Researcher: The target is Phage ABA sandwich domain-containing protein, from Gammaproteobacteria.

Target sequence: MTDRELLEKAAKAAGMQHMRWSGPLGMVRMLDPSRPESTGSIGDYWNPLEDDGDALRLLTALRLEIKFLEGFKQVVCRRDEDRENFAIHGIAGYGQGAGPEPTDENIRRAIVLAAAAMGGEV

Starting minibinder: GSLIGKIIPFKAKFRGKEVEARAVLANEKTVEVQVWINGEVLIVLYYKDGSMEYIEANPRKMKATREELDKVAESARKVAEKIFEEYEKQ

Computed backbone of the complex, before any changes:
Amino acid sequence: MTDRELLEKAAKAAGMQHMRWSGPLGMVRMLDPSRPESTGSIGDYWNPLEDDGDALRLLTALRLEIKFLEGFKQVVCRRDEDRENFAIHGIAGYGQGAGPEPTDENIRRAIVLAAAAMGGEV
Amino acid sequence: GSLIGKIIPFKAKFRGKEVEARAVLANEKTVEVQVWINGEVLIVLYYKDGSMEYIEANPRKMKATREELDKVAESARKVAEKIFEEYEKQ
């Protein structure tokens, strides 16, 4: 799944209206979707893969949890479906062996993967 | 050597087929398990102090029934129990 597909699905999961893919800056909110490409029709950019604030707001909006699996060296972002055994999740690995530590990028990616999974099937 | 951090591969059964799985003793109280389906980790299990928690990649992606997932979890629990037993012998 491409970053474009991930961000489109994540935006949908978050209920964000009028979002359009803008390229390297991620998604952008269209202020007036009836006036294509005119000056002033573009609002704020949104990229939770690259921006900590966008990622944290996405996590908060969807009530996601972060869990670190120290055995497998993975960041897992998840939302419980019930108490016992089922969750929607995104997993981002950060290495192998004793040395690697998780990074903010790993956390952002796990959040977006979980949000995208909530927004639709792959 | 120590079992902590050692990845132990095993075969789980999902829909009548063998699937790749891996377990690791993360510490003296915790076993983590991953099950690979179609080249992806789609089922993650976590056993701590006799408790089990599922972490799962979107059930619609796998289209699995609860009974199918429970069977995988039961076989993974048996592997986790053997890992705890082996650790306690040390």
């Amino acid at each position: 799944m491409t970053d474009r597909e991930l961000l489109e699905k994540a935006a949908k999961a978050a209920g964000m209206q009028h979002m359009r893919w803008s390229g390297p800056l991620g998604m952008v909110r269209m202020l007036d979707p009836s006036r294509p490409e005119s000056t002033g029709s573009i609002g704020d950019y949104w990229n939770p893969l690259e921006d900590d604030g966008d990622a944290l707001r996405l996590l908060t909006a969807l009530r996601l949890e972060i869990k670190f699996l120290e055995g497998f060296k993975q960041v897992v972002c998840r939302r419980d479906e019930d108490r016992e055994n089922f969750a929607i999740h995104g997993i981002a690995g950060y290495g192998q062996g004793a040395g690697p530590e998780p990074t903010d990028e790993n956390i952002r990616r796990a959040i977006v993967l979980a949000a995208a999974a909530m927004g639709g099937e792959v | 050597g120590s079992l902590i951090g050692k990845i132990i591969p095993f075969k789980a059964k999902f829909r009548g087929k063998e699937v790749e799985a891996r377990a690791v003793l993360a510490n003296e109280k915790t076993v983590e398990v991953q099950v690979w389906i179609n080249g992806e980790v789609l089922i993650v299990l976590y056993y701590k102090d006799g408790s089990m928690e599922y972490i799962e990649a979107n059930p619609r992606k796998m289209k699995a029934t609860r009974e199918e997932l429970d069977k995988v979890a039961e076989s993974a629990r048996k592997v986790a129990e053997k890992i705890f037993e082996e650790y306690e012998k040390q």

All structures and binding outcomes here are computed, not measured.

What does Lys63→Arg do? This binder loop lysine has no steady target contact.

Modeller: The variant scores level with the starting design, which remains the baseline. Arginine keeps the positive charge and finds no lasting partner either.

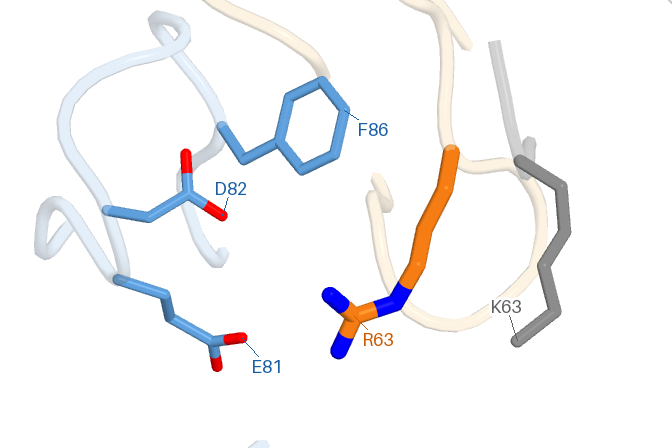
Lys63→Arg near target Glu81, Asp82 and Phe86, with the old binder overlaid on the new pose, the old side chain gray, the new one orange and target residues blue. Only one of the repeated predictions is pictured each time, with dashes for its possible hydrogen bonds; only those that persist from model to model count as bonds in the text.

Researcher: And Arg77→Lys, at a binder helix position with no stable target contact?

Modeller: It is superior by the score and becomes the baseline. Lysine makes no steady contact either, and binder Ala57 stops packing against target His89, so the contacts leave the gain unexplained.

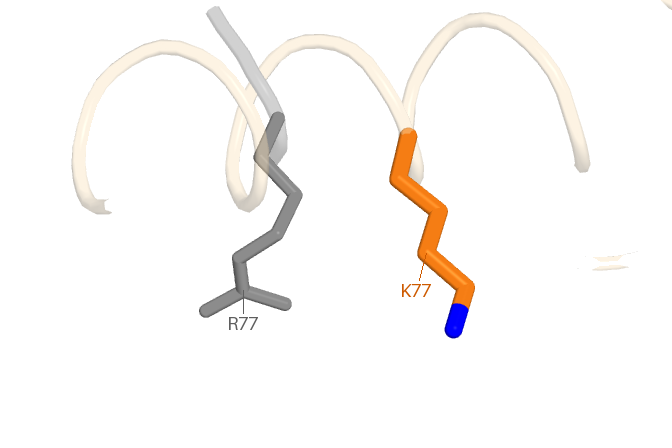
Arg77→Lys, with no target residue close enough to draw.

Researcher: Binder Glu56, in the fifth strand, only grazes target Ile88 and His89. What about Glu56→Ala?

Modeller: This is a far better predicted binder, and the new baseline. Ala56 packs against target His89, and neighbouring binder Ile55 gains contact with target Val76. Removing a long, charged side chain probably lets the strand settle closer to the target.

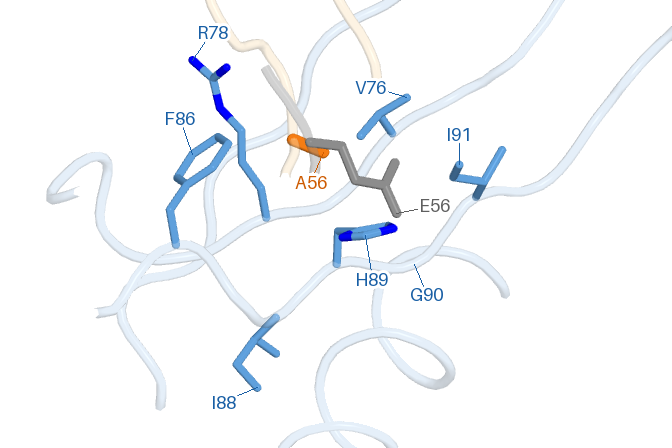
Glu56→Ala with target Val76, Ile88 and His89.

Researcher: How does Arg66→His fare? The arginine sits in the binder's helix, without a lasting target contact.

Modeller: It scores below the baseline. Histidine rests against target Phe86, but binder Ala57 loses its backbone hydrogen bond with target Ala87. The new ring contact may come at the expense of backbone alignment.

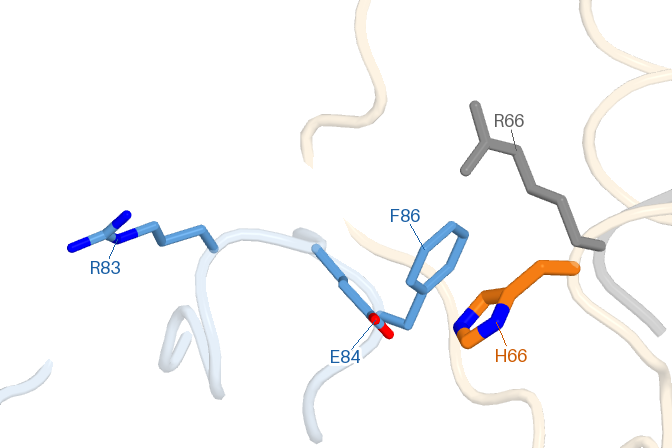
Arg66→His with target Arg83, Glu84 and Phe86.

Researcher: Binder Glu32, in the third strand, packs against target Leu69, Gly71 and Phe72 and hydrogen-bonds to the backbone of Glu70, Gly71 and Phe72. What happens with Glu32→Lys?

Modeller: It is predicted to be severely damaging, and the binder can no longer be placed reliably. A carboxylate can accept hydrogen bonds from a loop's backbone NH groups. Lysine cannot, which probably removes an anchor.

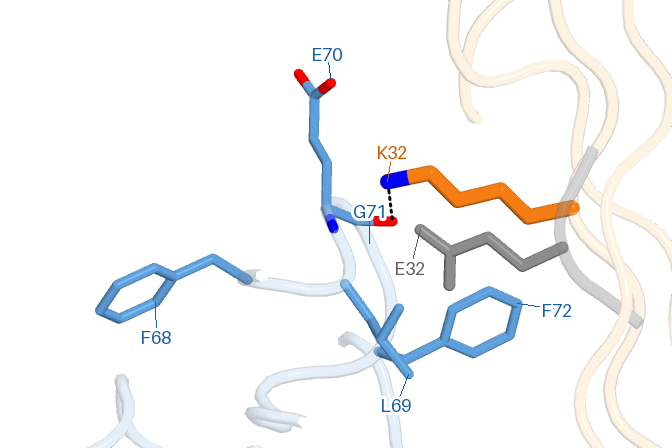
Glu32→Lys at the target segment from Phe68 to Phe72.

Researcher: In the same strand, binder Gln34 lies against target Phe72 and hydrogen-bonds to Gln74. What about Gln34→Asn?

Modeller: It underperforms in silico. Asparagine keeps both interactions, and binder Ile55 gains contact with target Leu69, so no cause is obvious. The shorter amide may reach its partner with less favorable geometry.

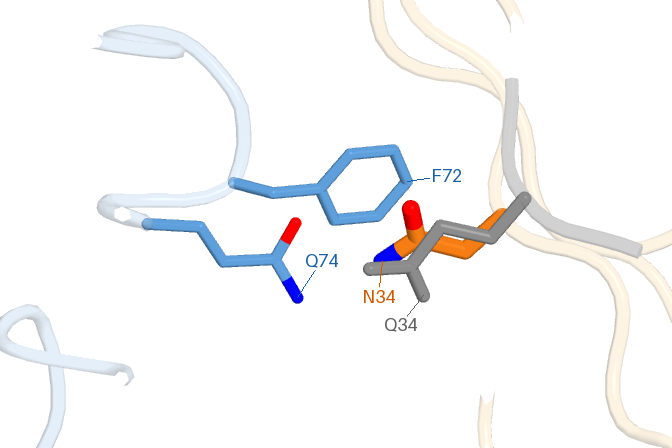
Gln34→Asn with target Phe72 and Gln74.

Researcher: And Ala26→Val, where the binder's second strand just brushes target Gly71?

Modeller: The variant is inferior by the score. Valine only skims target Glu70 and Gly71, so its branched bulk adds little packing and may crowd the loop.

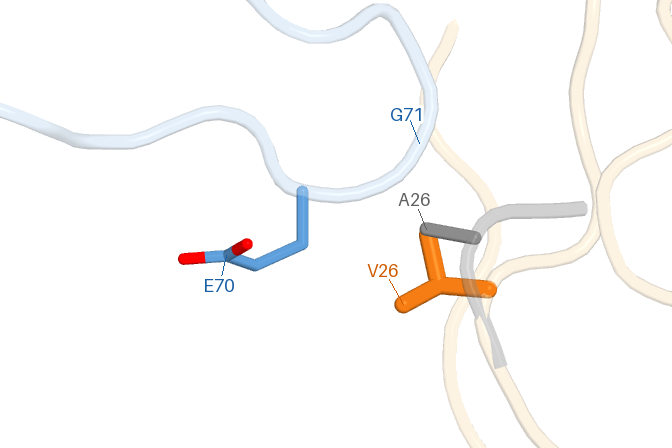
Ala26→Val beside target Glu70 and Gly71.

Researcher: What does Glu32→Asp do to the binder's hold on the target's Glu70–Phe72 backbone?

Modeller: It gives a poorer predicted binder. Aspartate still packs against target Leu69 and Phe72, but hydrogen-bonds only to the Gly71 backbone. The charge is unchanged, so reach appears to matter too.

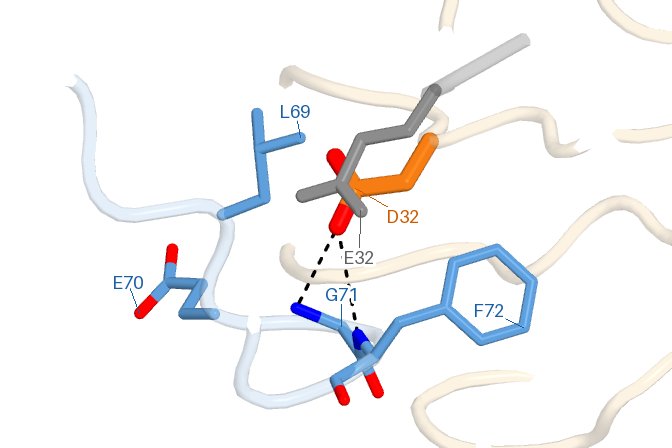
Glu32→Asp with target Leu69, Glu70, Gly71 and Phe72.

Researcher: What about Arg22→Lys with Asp70→Glu? Binder Arg22, in the second strand, lies against target Phe72, while binder Asp70, in the helix, has no steady contact.

Modeller: The pair scores below the baseline. Lysine still meets target Phe72, and the new glutamate finds no partner. Arginine's flat guanidinium may suit the ring better, but neither change is isolated.

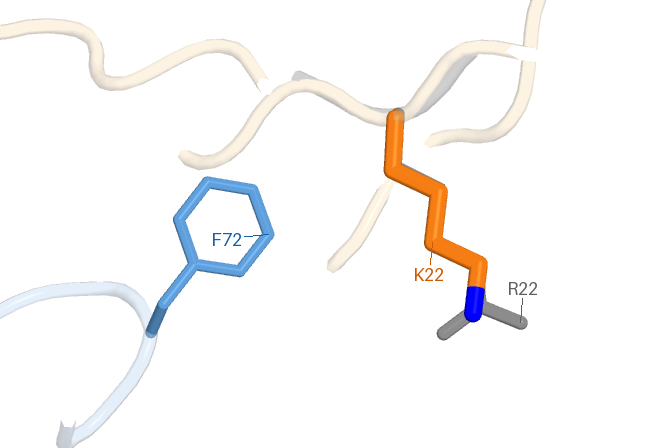
Arg22→Lys beside target Phe72.

Researcher: And Asp70→Trp alone, at that same unengaged binder position?

Modeller: It is predicted to be tolerated, without gain, so the baseline stays. Tryptophan merely grazes target Glu84. Binder Ile43 gains packing with target Leu69, and binder Tyr54's backbone bonds to target Arg78, while binder Tyr46 leaves target Lys67. These shifts may offset one another.

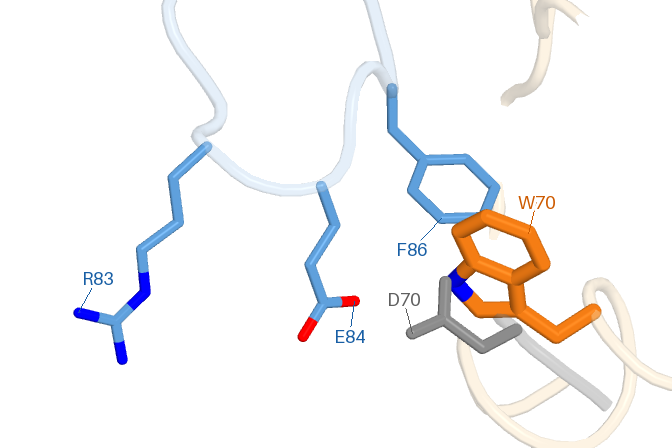
Asp70→Trp near target Arg83, Glu84 and Phe86.

Researcher: Binder Ile55 packs against target Lys67 and Val76, with a backbone hydrogen bond to Arg78. Binder Arg60, in a loop, forms a salt bridge with target Glu121. How do Ile55→Ser and Arg60→Ile fare together?

Modeller: They underperform in silico. Both new residues make only glancing contacts. Binder Ala56 also loses target His89, and binder Ala57 its backbone bond with target Ala87. Serine offers little hydrophobic surface and isoleucine no charge, so either could be responsible.

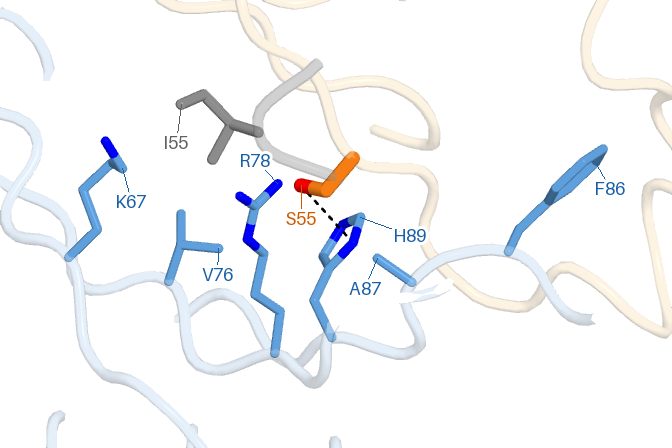
Ile55→Ser with target Lys67, Val76, Arg78 and His89.

Researcher: What about Arg22→Tyr with Val41→Ala? Binder Arg22 rests on target Phe72. Binder Val41, in the fourth strand, packs against target Ile91 and bonds through its backbone to His89.

Modeller: The variant scores about the same, leaving the baseline unchanged. Tyrosine packs against target Phe72 and Gln96, while alanine keeps the backbone bond but loses Ile91. A gain may balance a loss, or both changes may be neutral.

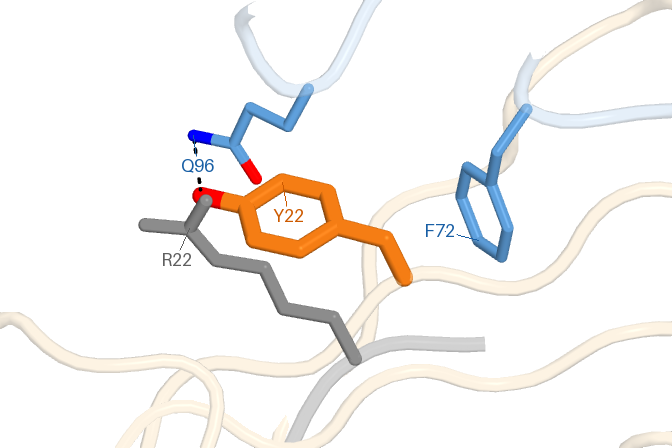
Arg22→Tyr with target Phe72 and Gln96.

Researcher: Binder loop residue Asn58 lightly touches target Ala87, His89 and Glu121. What does Asn58→Ala do?

Modeller: It is predicted to be neutral and is not kept. Alanine brushes target Phe86, and binder Ala57 loses its backbone bond with target Ala87. That bond seems dispensable here, so its loss may not fully explain the Arg66→His result.

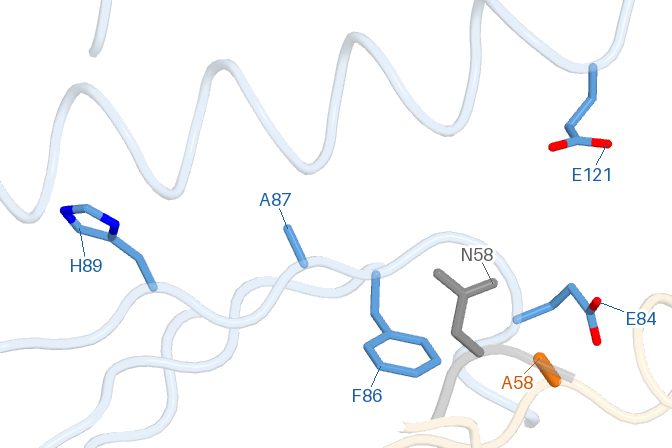
Asn58→Ala among target Phe86, Ala87, His89 and Glu121.

Researcher: And Glu32→Gln with Arg60→Asn, changing the binder residues that meet the target's Glu70–Phe72 backbone and Glu121?

Modeller: That is a poorer predicted binder. Glutamine packs against target Leu69 and Phe72 and bonds to Glu70 and the Gly71 backbone, but no longer to the Phe72 backbone. Asparagine has no steady contact. The altered loop bonding, the lost salt bridge or both could account for it.

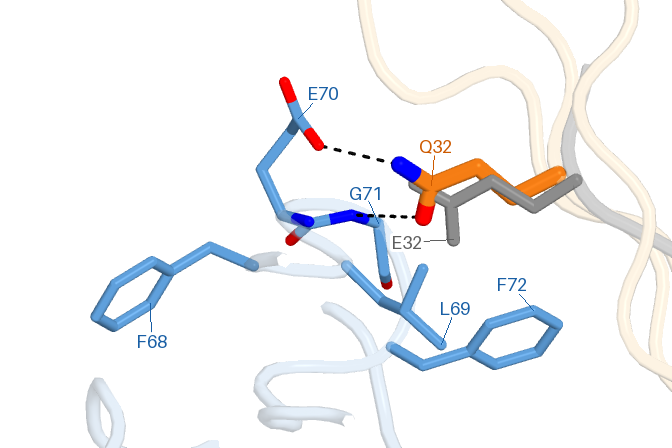
Glu32→Gln with the target segment from Phe68 to Phe72.

Researcher: What about Glu32→Val with Ala56→His? Binder Glu32 holds that same loop, and binder Ala56 sits against target His89.

Modeller: The variant scores far below the baseline, with no dependable placement on the target. Valine's side chain cannot hydrogen-bond, and histidine may be too bulky at position 56. Their separate effects are unknown.

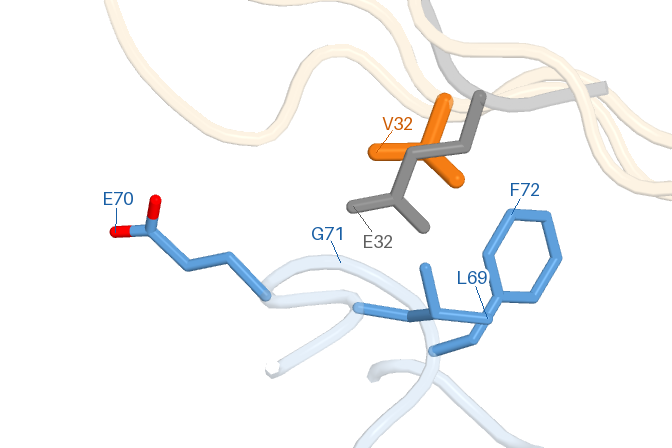
Glu32→Val with target Leu69, Glu70, Gly71 and Phe72.

Researcher: Binder loop residue Ala57 packs against target Phe86 and pairs its backbone with Ala87. How does Ala57→Tyr do?

Modeller: It is inferior by the score. Tyrosine only grazes target Phe86 and the backbone pairing goes, although binder Arg60 gains contact with target Ala117. The large ring probably cannot fit where the methyl group sits.

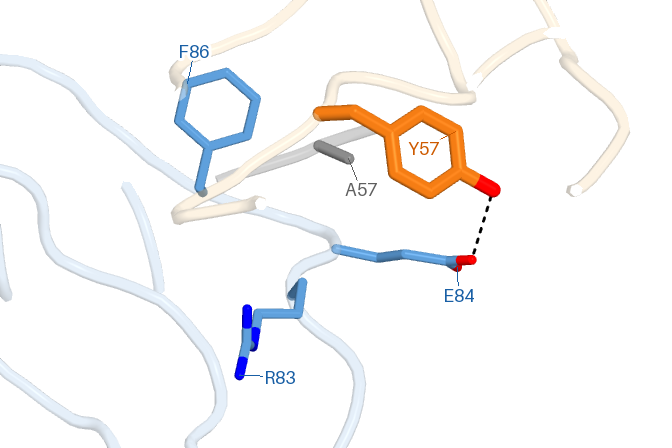
Ala57→Tyr near target Arg83, Glu84 and Phe86.

Researcher: And Met52→Tyr with Lys63→Gly? Neither binder residue, in the fifth strand and a loop respectively, has a steady target contact.

Modeller: The pair outperforms the baseline in silico and replaces it. Neither new residue engages the target. Binder Ile43 gains target Leu69, binder Tyr54's backbone bonds to target Arg78, and binder Tyr46 leaves target Lys67. The same shifts accompany Asp70→Trp without benefit, so they do not explain the gain. An effect on the binder's own shape is possible, but neither change can be credited alone.

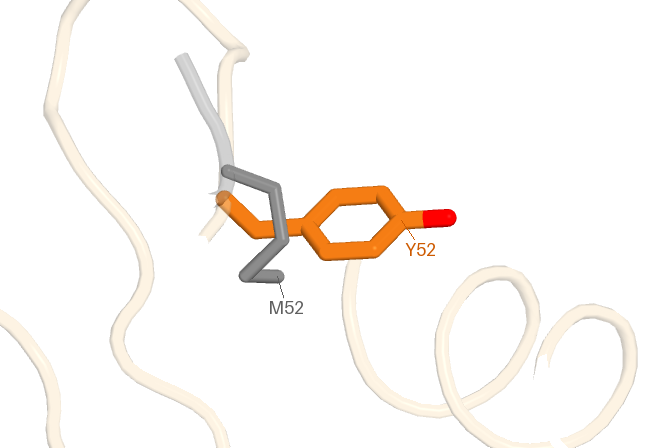
Met52→Tyr, with no target residue near enough to draw.

Researcher: Which design is best overall?

Modeller: The one carrying Arg77→Lys, Glu56→Ala, Met52→Tyr and Lys63→Gly. It is a far better predicted binder than the starting design, with a confidently modelled interface.

Final sequence: GSLIGKIIPFKAKFRGKEVEARAVLANEKTVEVQVWINGEVLIVLYYKDGSYEYIAANPRKMGATREELDKVAESAKKVAEKIFEEYEKQ

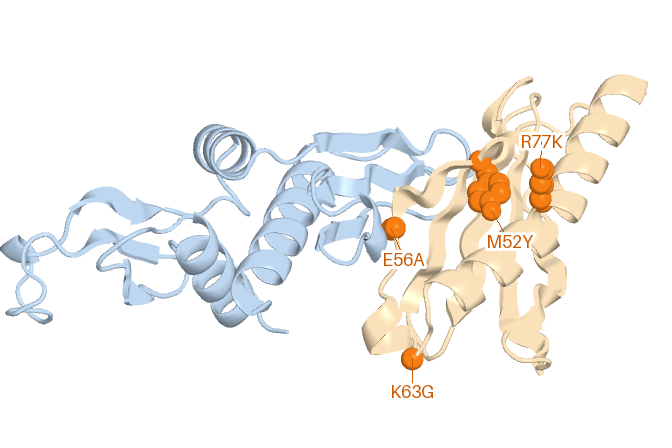
The final complex, with the target pale blue, the binder pale orange and side chains that differ from the start as orange spheres.

Researcher: What does this target want from a binder?

Modeller: The predictions favor glutamate at binder position 32, with the reach and hydrogen-bond acceptors to hold the target's Glu70–Phe72 backbone. Binder Ile7, Arg22, Val24 and Gln34 surround target Phe72, with glutamine preferred over asparagine for reaching target Gln74.

They also favor small residues at binder positions 56 and 57, where alanines sit close to target His89, Phe86 and Ala87. Hydrophobic binder Ile43 covers target Leu69 and Ile91, and binder Ile55 covers target Lys67 and Val76. Binder Glu53 and Arg60 form salt bridges with target Arg78 and Glu121. The support for Ile55 and Arg60 comes from paired changes, and Ile43 and Glu53 are untested.

The predictions argue against shortening position 32 or reversing its charge, restoring glutamate at 56, and adding bulk at 26 or 57.